# Side-chain changes in a nanobody directed at a stress-response A/B barrel protein

An arginine, long and positively charged, stood out in a target loop that it shared with a glutamate. That loop and the helical surface beside it formed the site examined here, on a stress-response A/B barrel domain-containing protein from the unclassified Parcubacteria group. All structures and effects on binding came from calculation rather than experiment.

Target sequence: MIIHVALFKWRSEAAPATIEKLINDIRGLKNKIPQIVDIYVGENFSKWAKEYTHAVVVTTRSREDLDAYRAHSDHKPIADLCDSLEADSIGFDFES

Starting nanobody (VHH): EVQLVESGGGLVQAGGSLRLSCVASGITIEGYLMAWYRQPPGNERDWVATIFGDFTTYADSVKGRFTVSRDNAKNTLYLQMNSLEPEDTATYYCWDFDDKIWGQGTLVTVSS

Computed backbone of the complex, before any changes:
């Protein structure tokens, strides 16, 4: 099982409603991208996340399926939007 | 040099409609994260709407009445404003998130 993790710190100019819609659209990828086994998206509630407020966790069966997820036509517009709205992000992929 | 020029503002009766334009130069707005803001007289700038590709979001106060769109061939961002209310009176600005550039603004006055 491949575990894909992304942590986001948003730009101060990004309106909360814009982030909320983006987060909901990310959750909706589960229904659009067959290579997703599970997707978890949420706002941090702990004190150890520094300034990162949101996390996305995607699981796939293989690295090939993760590559297919990243290349999917429904994923690219979301990834580009994240790039424009983020002040910083951390990506972390591992096998479990 | 990136430049944004708003136009289409004016005086309109409550319940009326206006379409604002924001013409961009120095960037191609396709692929850019763009927004409309407004500054009511004597108040701070408030966010109105955001657009990126087919992704759009709206402030609760304008949802269902305003529509943001773009024409990539004209490199122009639009704000269609319907069912205008006196509270919509403001100077309207377009905003480029990537370059952090404002336009000069266009004044909308809604009379009761």

Residues were numbered sequentially along each chain, not by an antibody scheme. Every change was made in the nanobody, and each candidate was compared with the parent sequence, meaning the best design up to that point.

## 1. L33F, F52R and T57I

Together, L33F, F52R and T57I were predicted to weaken binding greatly. In the parent sequence, L33 of CDR1 lay against target S84 and L85. In CDR2, F52 met target D80 and L81, while T57 hydrogen-bonded to target T18 and touched K21. The candidate could not be placed reliably, leaving its contacts unknown and the responsible change unidentified.

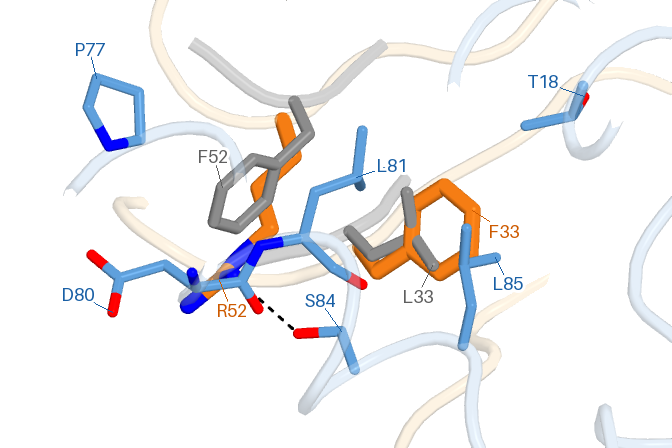
F52R and L33F near target D80, L81, S84 and L85, with old side chains in gray, new ones in orange and target residues in blue. Here and below, any dashes link polar atoms that lie close in one sampled model; the discussion ignores those that don't recur across predictions.

## 2. L33R, F52L and F55R

With L33R, F52L and F55R, the modelled interaction became much weaker. F55 of CDR2 had rested among target T18, K21, L22 and L81. No dependable binding geometry emerged, but arginines at 33 and 55 would have brought charge to surfaces containing leucine, plausibly a poor match.

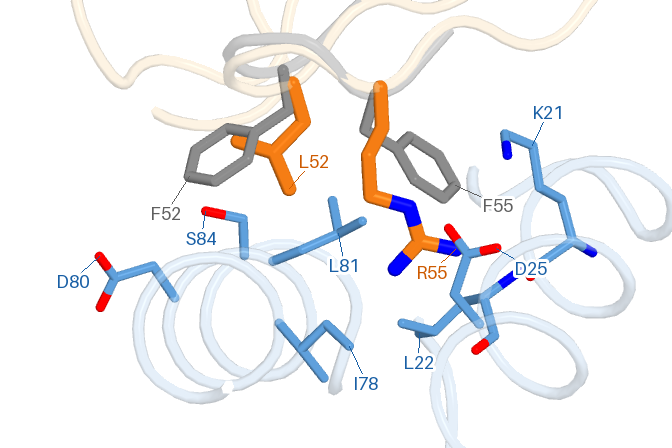
F55R and F52L, overlaid on the parent's pose, near target K21, L22, D80 and L81.

## 3. L33E

L33E alone was predicted to weaken binding sharply. The leucine had covered target S84 and L85, and its replacement left the arrangement of the complex uncertain. A carboxylate is costly to withdraw from water, and target L85 probably offered nothing in return.

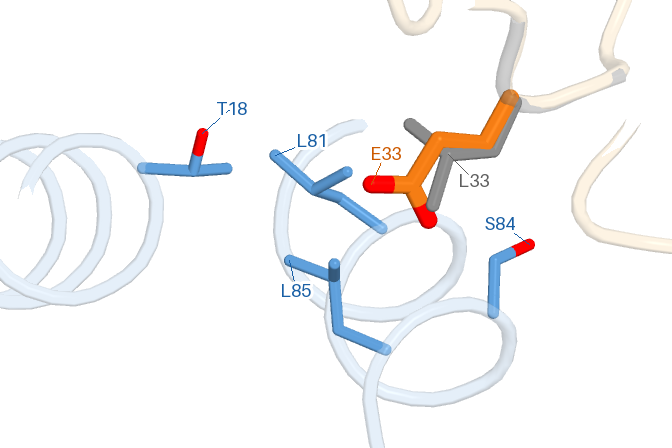
L33E, overlaid on the parent's pose, near target L81, S84 and L85.

## 4. L33F

The modelled interaction was also far weaker with L33F by itself, and no trustworthy complex was obtained. Phenylalanine is hydrophobic like leucine, but larger and flat. The contact with target S84 and L85 therefore seemed to depend on shape as well as nonpolar character.

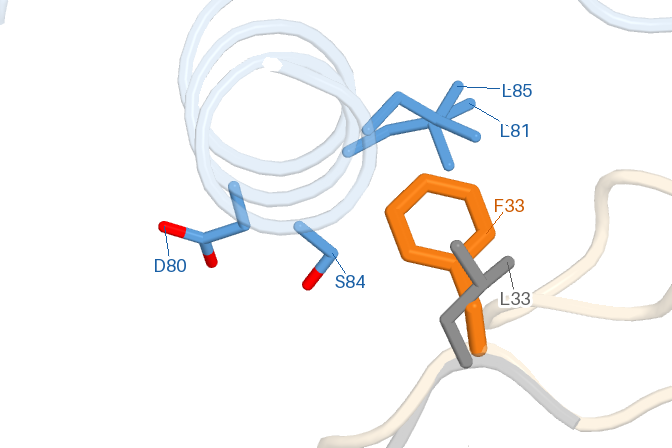
L33F, overlaid on the parent's pose, near target L81, S84 and L85.

## 5. T57I

T57I was predicted to weaken binding, though less severely than the preceding changes. Isoleucine lacked the hydroxyl available for bonding to target T18 and added bulk beside T18 and K21. Its placement was too uncertain to show which difference mattered.

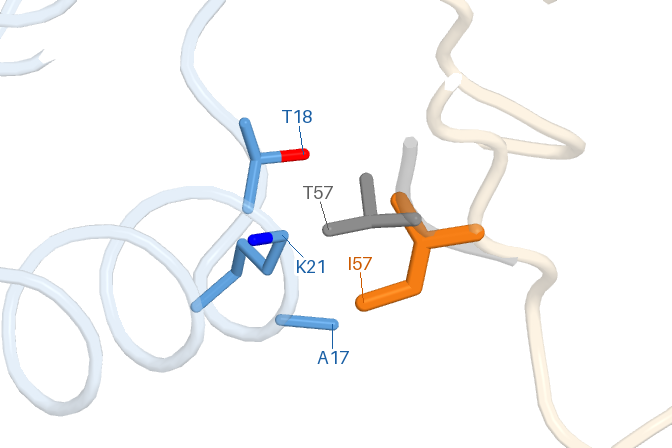
T57I beside target A17, T18 and K21.

## 6. F52E, F55M and T56P

Combining F52E, F55M and T56P made the modelled interaction much weaker. Two CDR2 rings facing target L81 were removed, along with a threonine that only grazed target K21. The new contacts were unresolved. Glutamate may have been repelled by target D80, and proline may have strained the loop.

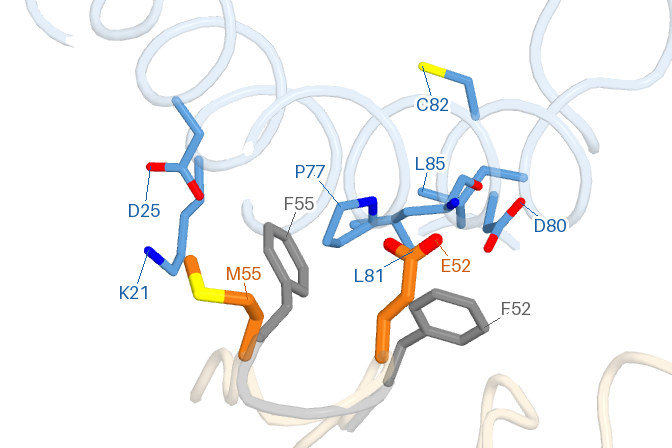
F55M and F52E, overlaid on the parent's pose, near target K21, D80 and L81.

## 7. F52K

The single change F52K was predicted to strengthen binding. Lysine preserved the phenylalanine's contacts with target D80 and L81 and added a hydrogen bond to target S84, which also gained one from nanobody D98. Lysine probably suited this mixed surface because its hydrocarbon stem could lie against leucine while its amine reached a polar partner. Nearby target D80 may have favored the positive charge, although no salt bridge was seen. This candidate became the parent sequence.

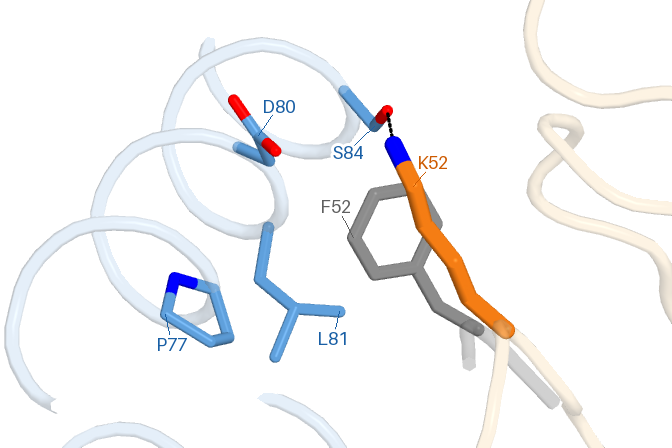
F52K among target P77, D80, L81 and S84.

## 8. T57D, Y58F and F97L

A large weakening of binding was predicted for T57D, Y58F and F97L together. Y58 of CDR2 had only brushed target A17, whereas F97 of CDR3 had touched target R11, E13 and A14 and bonded to R11 through its own backbone. Without a settled position for the candidate, the cause stayed open, though partly burying an aspartate against target T18 was one possible cost.

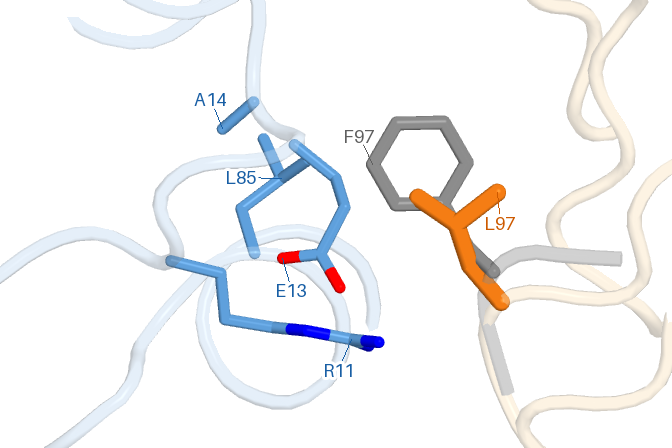
F97L near target R11, E13 and A14.

## 9. T57V, F97L and K100T

With T57V, F97L and K100T, the modelled interaction grew stronger. V57 gave up the hydrogen bond to target T18 but lay against A17, T18 and K21, while nanobody T50 now touched and bonded to T18. Valine is close to threonine in size, so isoleucine's earlier cost may have reflected bulk.

In CDR3, L97 kept the backbone bond to target R11 and the contacts with R11 and E13. K100T removed a positive charge from beside target R11, probably easing repulsion, and the threonine met target E13. No single change could be credited, and all three entered the parent sequence.

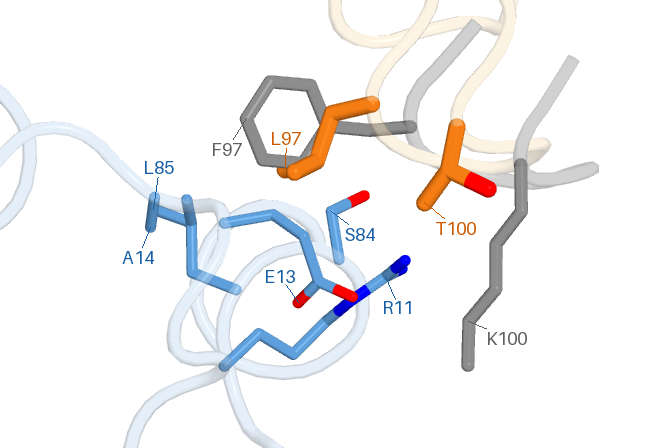
F97L and K100T near target R11, E13 and A14.

## 10. F55K, L97W and T100N

F55K, L97W and T100N were jointly predicted to weaken binding substantially, and the candidate had no well-defined orientation on the target. Lysine at 55 would have placed like charge near target K21 while removing the ring from L22 and L81. Tryptophan may also have crowded the target loop at R11 and E13, where T100 had made contact.

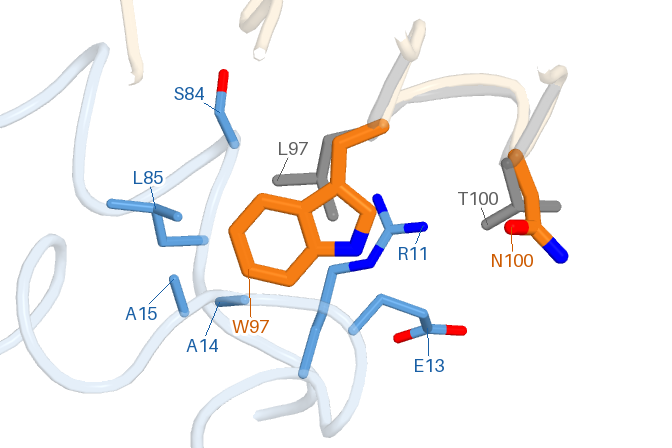
L97W and T100N, overlaid on the parent's pose, near target R11, E13 and A14.

## 11. T50L

On its own, T50L made the modelled interaction far weaker. Leucine at this CDR2 position still touched target T18 but could not form the threonine's hydrogen bond. With valine already at nanobody position 57, the T18 hydroxyl may have been left without a partner, and the larger side chain may have fitted poorly.

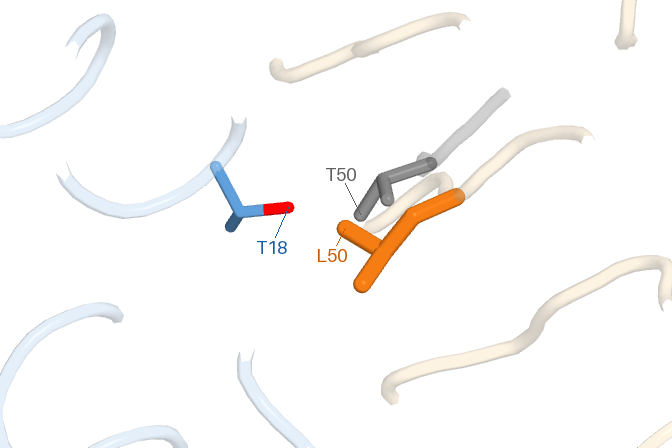
T50L beside target T18.

## 12. L33V, F55L and D98T

Binding was predicted to weaken markedly with L33V, F55L and D98T. The first two changes shrank the side chains facing target L85 and L81, respectively, and the third replaced a CDR3 aspartate then only marginally in contact with target R11 and S84. Thinner hydrophobic coverage was a plausible cause, but the model was too uncertain to confirm it.

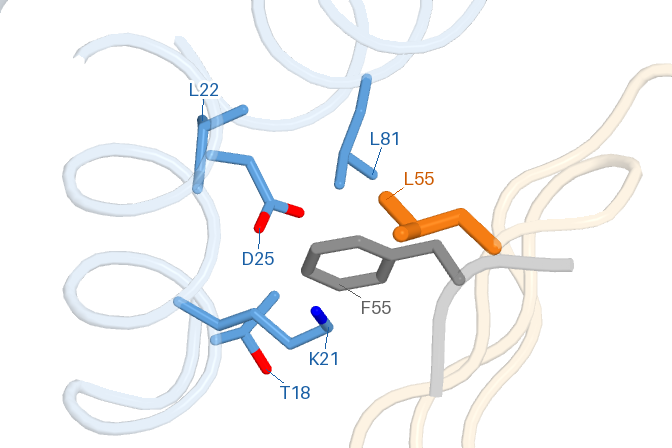
F55L near target T18, K21, L22 and L81.

## 13. K52S, F55Y and W95E

The modelled interaction became much weaker after K52S, F55Y and W95E, with no reliable placement. Serine was probably too short to span target L81 and S84 as lysine had, and tyrosine added a hydroxyl near a partly nonpolar patch. In CDR3, an acid replaced the tryptophan that had rested on target E13, inviting repulsion.

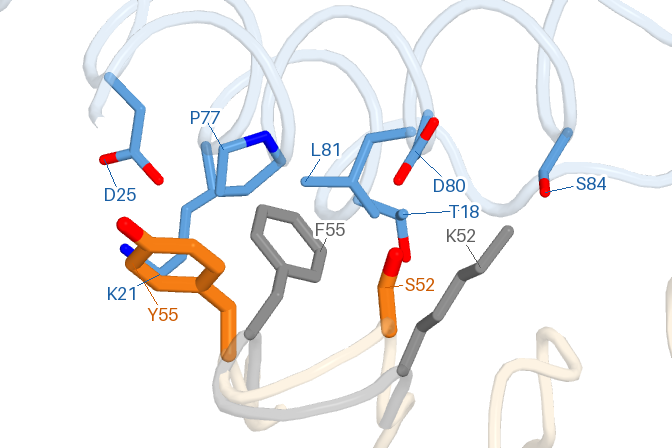
F55Y and K52S, overlaid on the parent's pose, near target K21, D80, L81 and S84.

## 14. F55H, L97I and D98S

For F55H, L97I and D98S, the prediction was a pronounced weakening of binding. Histidine offered a smaller, more polar ring to target L22 and L81, while the CDR3 changes altered residues beside target R11. The resulting contacts could not be established, so the three effects remained inseparable.

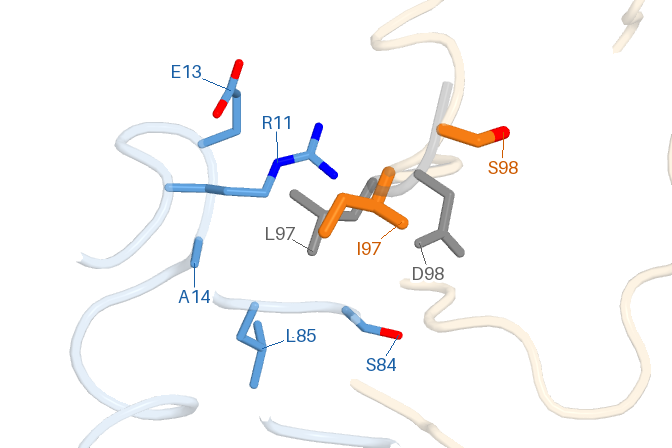
L97I and D98S, overlaid on the parent's pose, near target R11, E13 and S84.

## 15. L97P, D98E and T100I

L97P, D98E and T100I left the modelled interaction far weaker. P97 retained the backbone bond to target R11 but lost leucine's close contact with R11 and E13, and I100 only skimmed those residues. E98 gained a hydrogen bond to target S84, and nanobody K52 touched target D80. These gains apparently did not offset a looser fit against the target loop.

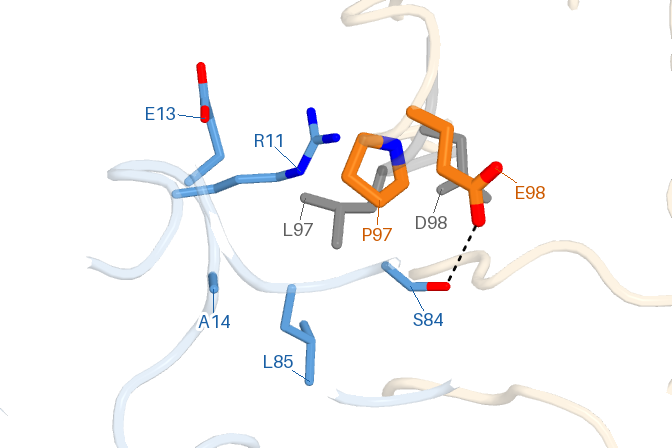
L97P and D98E near target R11, E13 and S84.

## 16. T56V, W95L and L97P

A steep loss of binding strength was predicted for T56V, W95L and L97P. T56 had been peripheral to target K21, whereas W95 and L97 had both contacted target E13. No credible arrangement was found. The recurrence of proline at 97 suggested an unfavorable constraint on CDR3, although it was never tested alone.

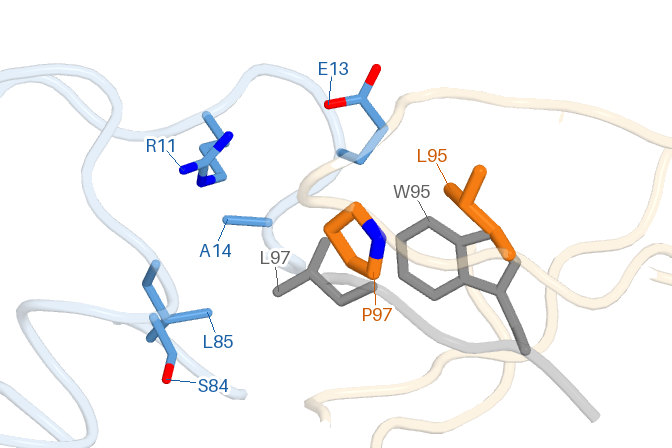
L97P and W95L near target R11, E13 and A14.

## 17. Y32N, W95I and L97V

Y32N, W95I and L97V were together predicted to strengthen binding. Neither residue at CDR1 position 32 made steady contact with the target, and I95 touched target E13 more lightly than tryptophan had. V97 kept the backbone bond to target R11 and the contact with E13.

Elsewhere, nanobody D98 gained a backbone bond to target R11 and settled against S84, while nanobody K52 lay against target D80. Smaller side chains may have let CDR3 seat more favorably, but individual contributions were not isolated. All three changes were carried into the parent sequence.

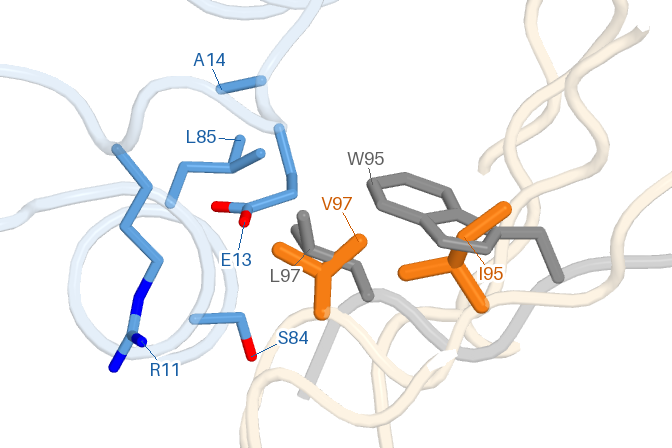
L97V and W95I near target R11, E13 and A14.

## 18. T50L, T56R and T100S

Introducing T50L, T56R and T100S made the modelled interaction much weaker and its geometry uncertain. T50L again removed the hydroxyl that bonded to target T18, a change already costly alone. Arginine at 56 added like charge near target K21. T100 had by now formed a hydrogen bond to target R11, and whether serine preserved it was unknown.

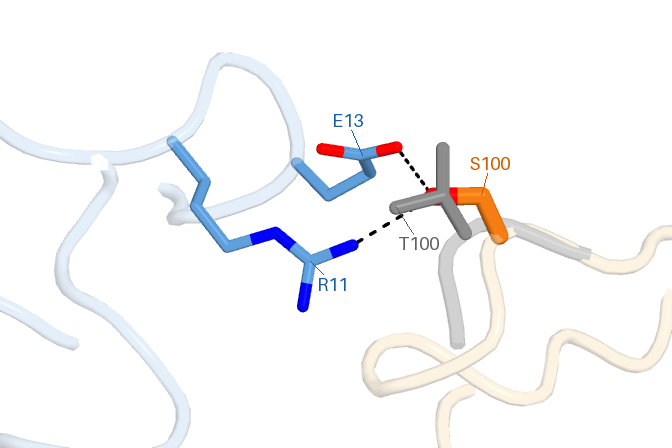
T100S beside target R11 and E13.

## 19. K52R, F55W and V57L

K52R, F55W and V57L were predicted to weaken binding considerably. R52 bonded to target S84 and the backbone of D80 but lost the contact with L81. W55 touched target T18, K21 and L81, as phenylalanine had. L57 no longer met target A17, and nanobody T50 lost its close fit against target T18. Three larger side chains may have displaced CDR2 enough to outweigh the extra hydrogen bond.

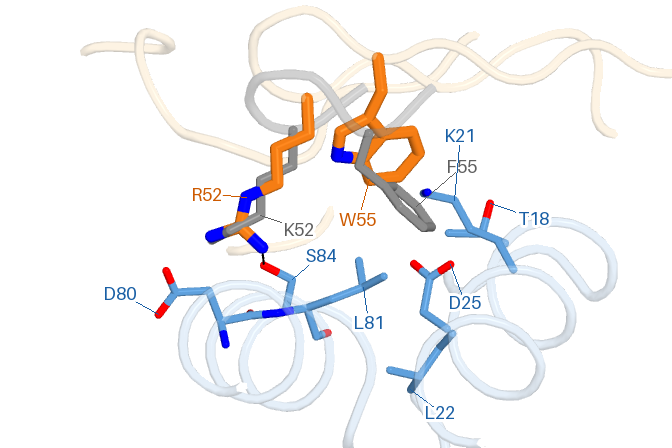
F55W and K52R near target T18, K21, D80, L81 and S84.

## The resulting design

Candidate 17 was the best overall, carrying Y32N, F52K, T57V, W95I, F97V and K100T relative to the start. Its interface was modelled with confidence, and it was predicted to bind far more strongly than the starting nanobody.

Final sequence: EVQLVESGGGLVQAGGSLRLSCVASGITIEGNLMAWYRQPPGNERDWVATIKGDFTVYADSVKGRFTVSRDNAKNTLYLQMNSLEPEDTATYYCIDVDDTIWGQGTLVTVSS

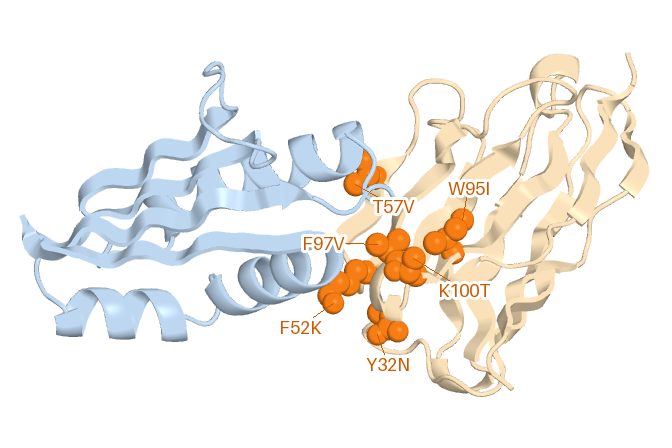
The whole final complex, with the target in pale blue, the nanobody in pale orange and side chains that differ from the start as orange spheres.

## What the predictions favored

Along the target helices, the predictions favored closely fitted side chains: leucine at nanobody position 33 against target S84 and L85, and phenylalanine at 55 against target T18, K21 and L81. Every candidate replacing either fared poorly, although only position 33 was tested alone. Position 52 suited lysine, which combined contact with target D80 and L81 with a hydrogen bond to S84. Target T18 was best served by a hydrogen-bonding threonine at 50 and a compact valine at 57.

At the target loop, the favored CDR3 had modestly sized hydrophobic residues at 95 and 97, aspartate at 98 and an uncharged threonine at 100. Target R11 received hydrogen bonds from T100 and the backbones of V97 and D98, and D98 also bonded to target S84. The unchanged framework contributed too, with Y37 bonding to the backbone of target E13, W102 lying against E13, and W47 covering target A15 and A17.

The clearest things to avoid were an acid or an aromatic ring at 33, leucine at 50 and isoleucine at 57. Less directly, the predictions argued against proline at 97, like charges beside target R11, E13, K21 or D80, and extra hydrogen bonds gained at the expense of a close fit.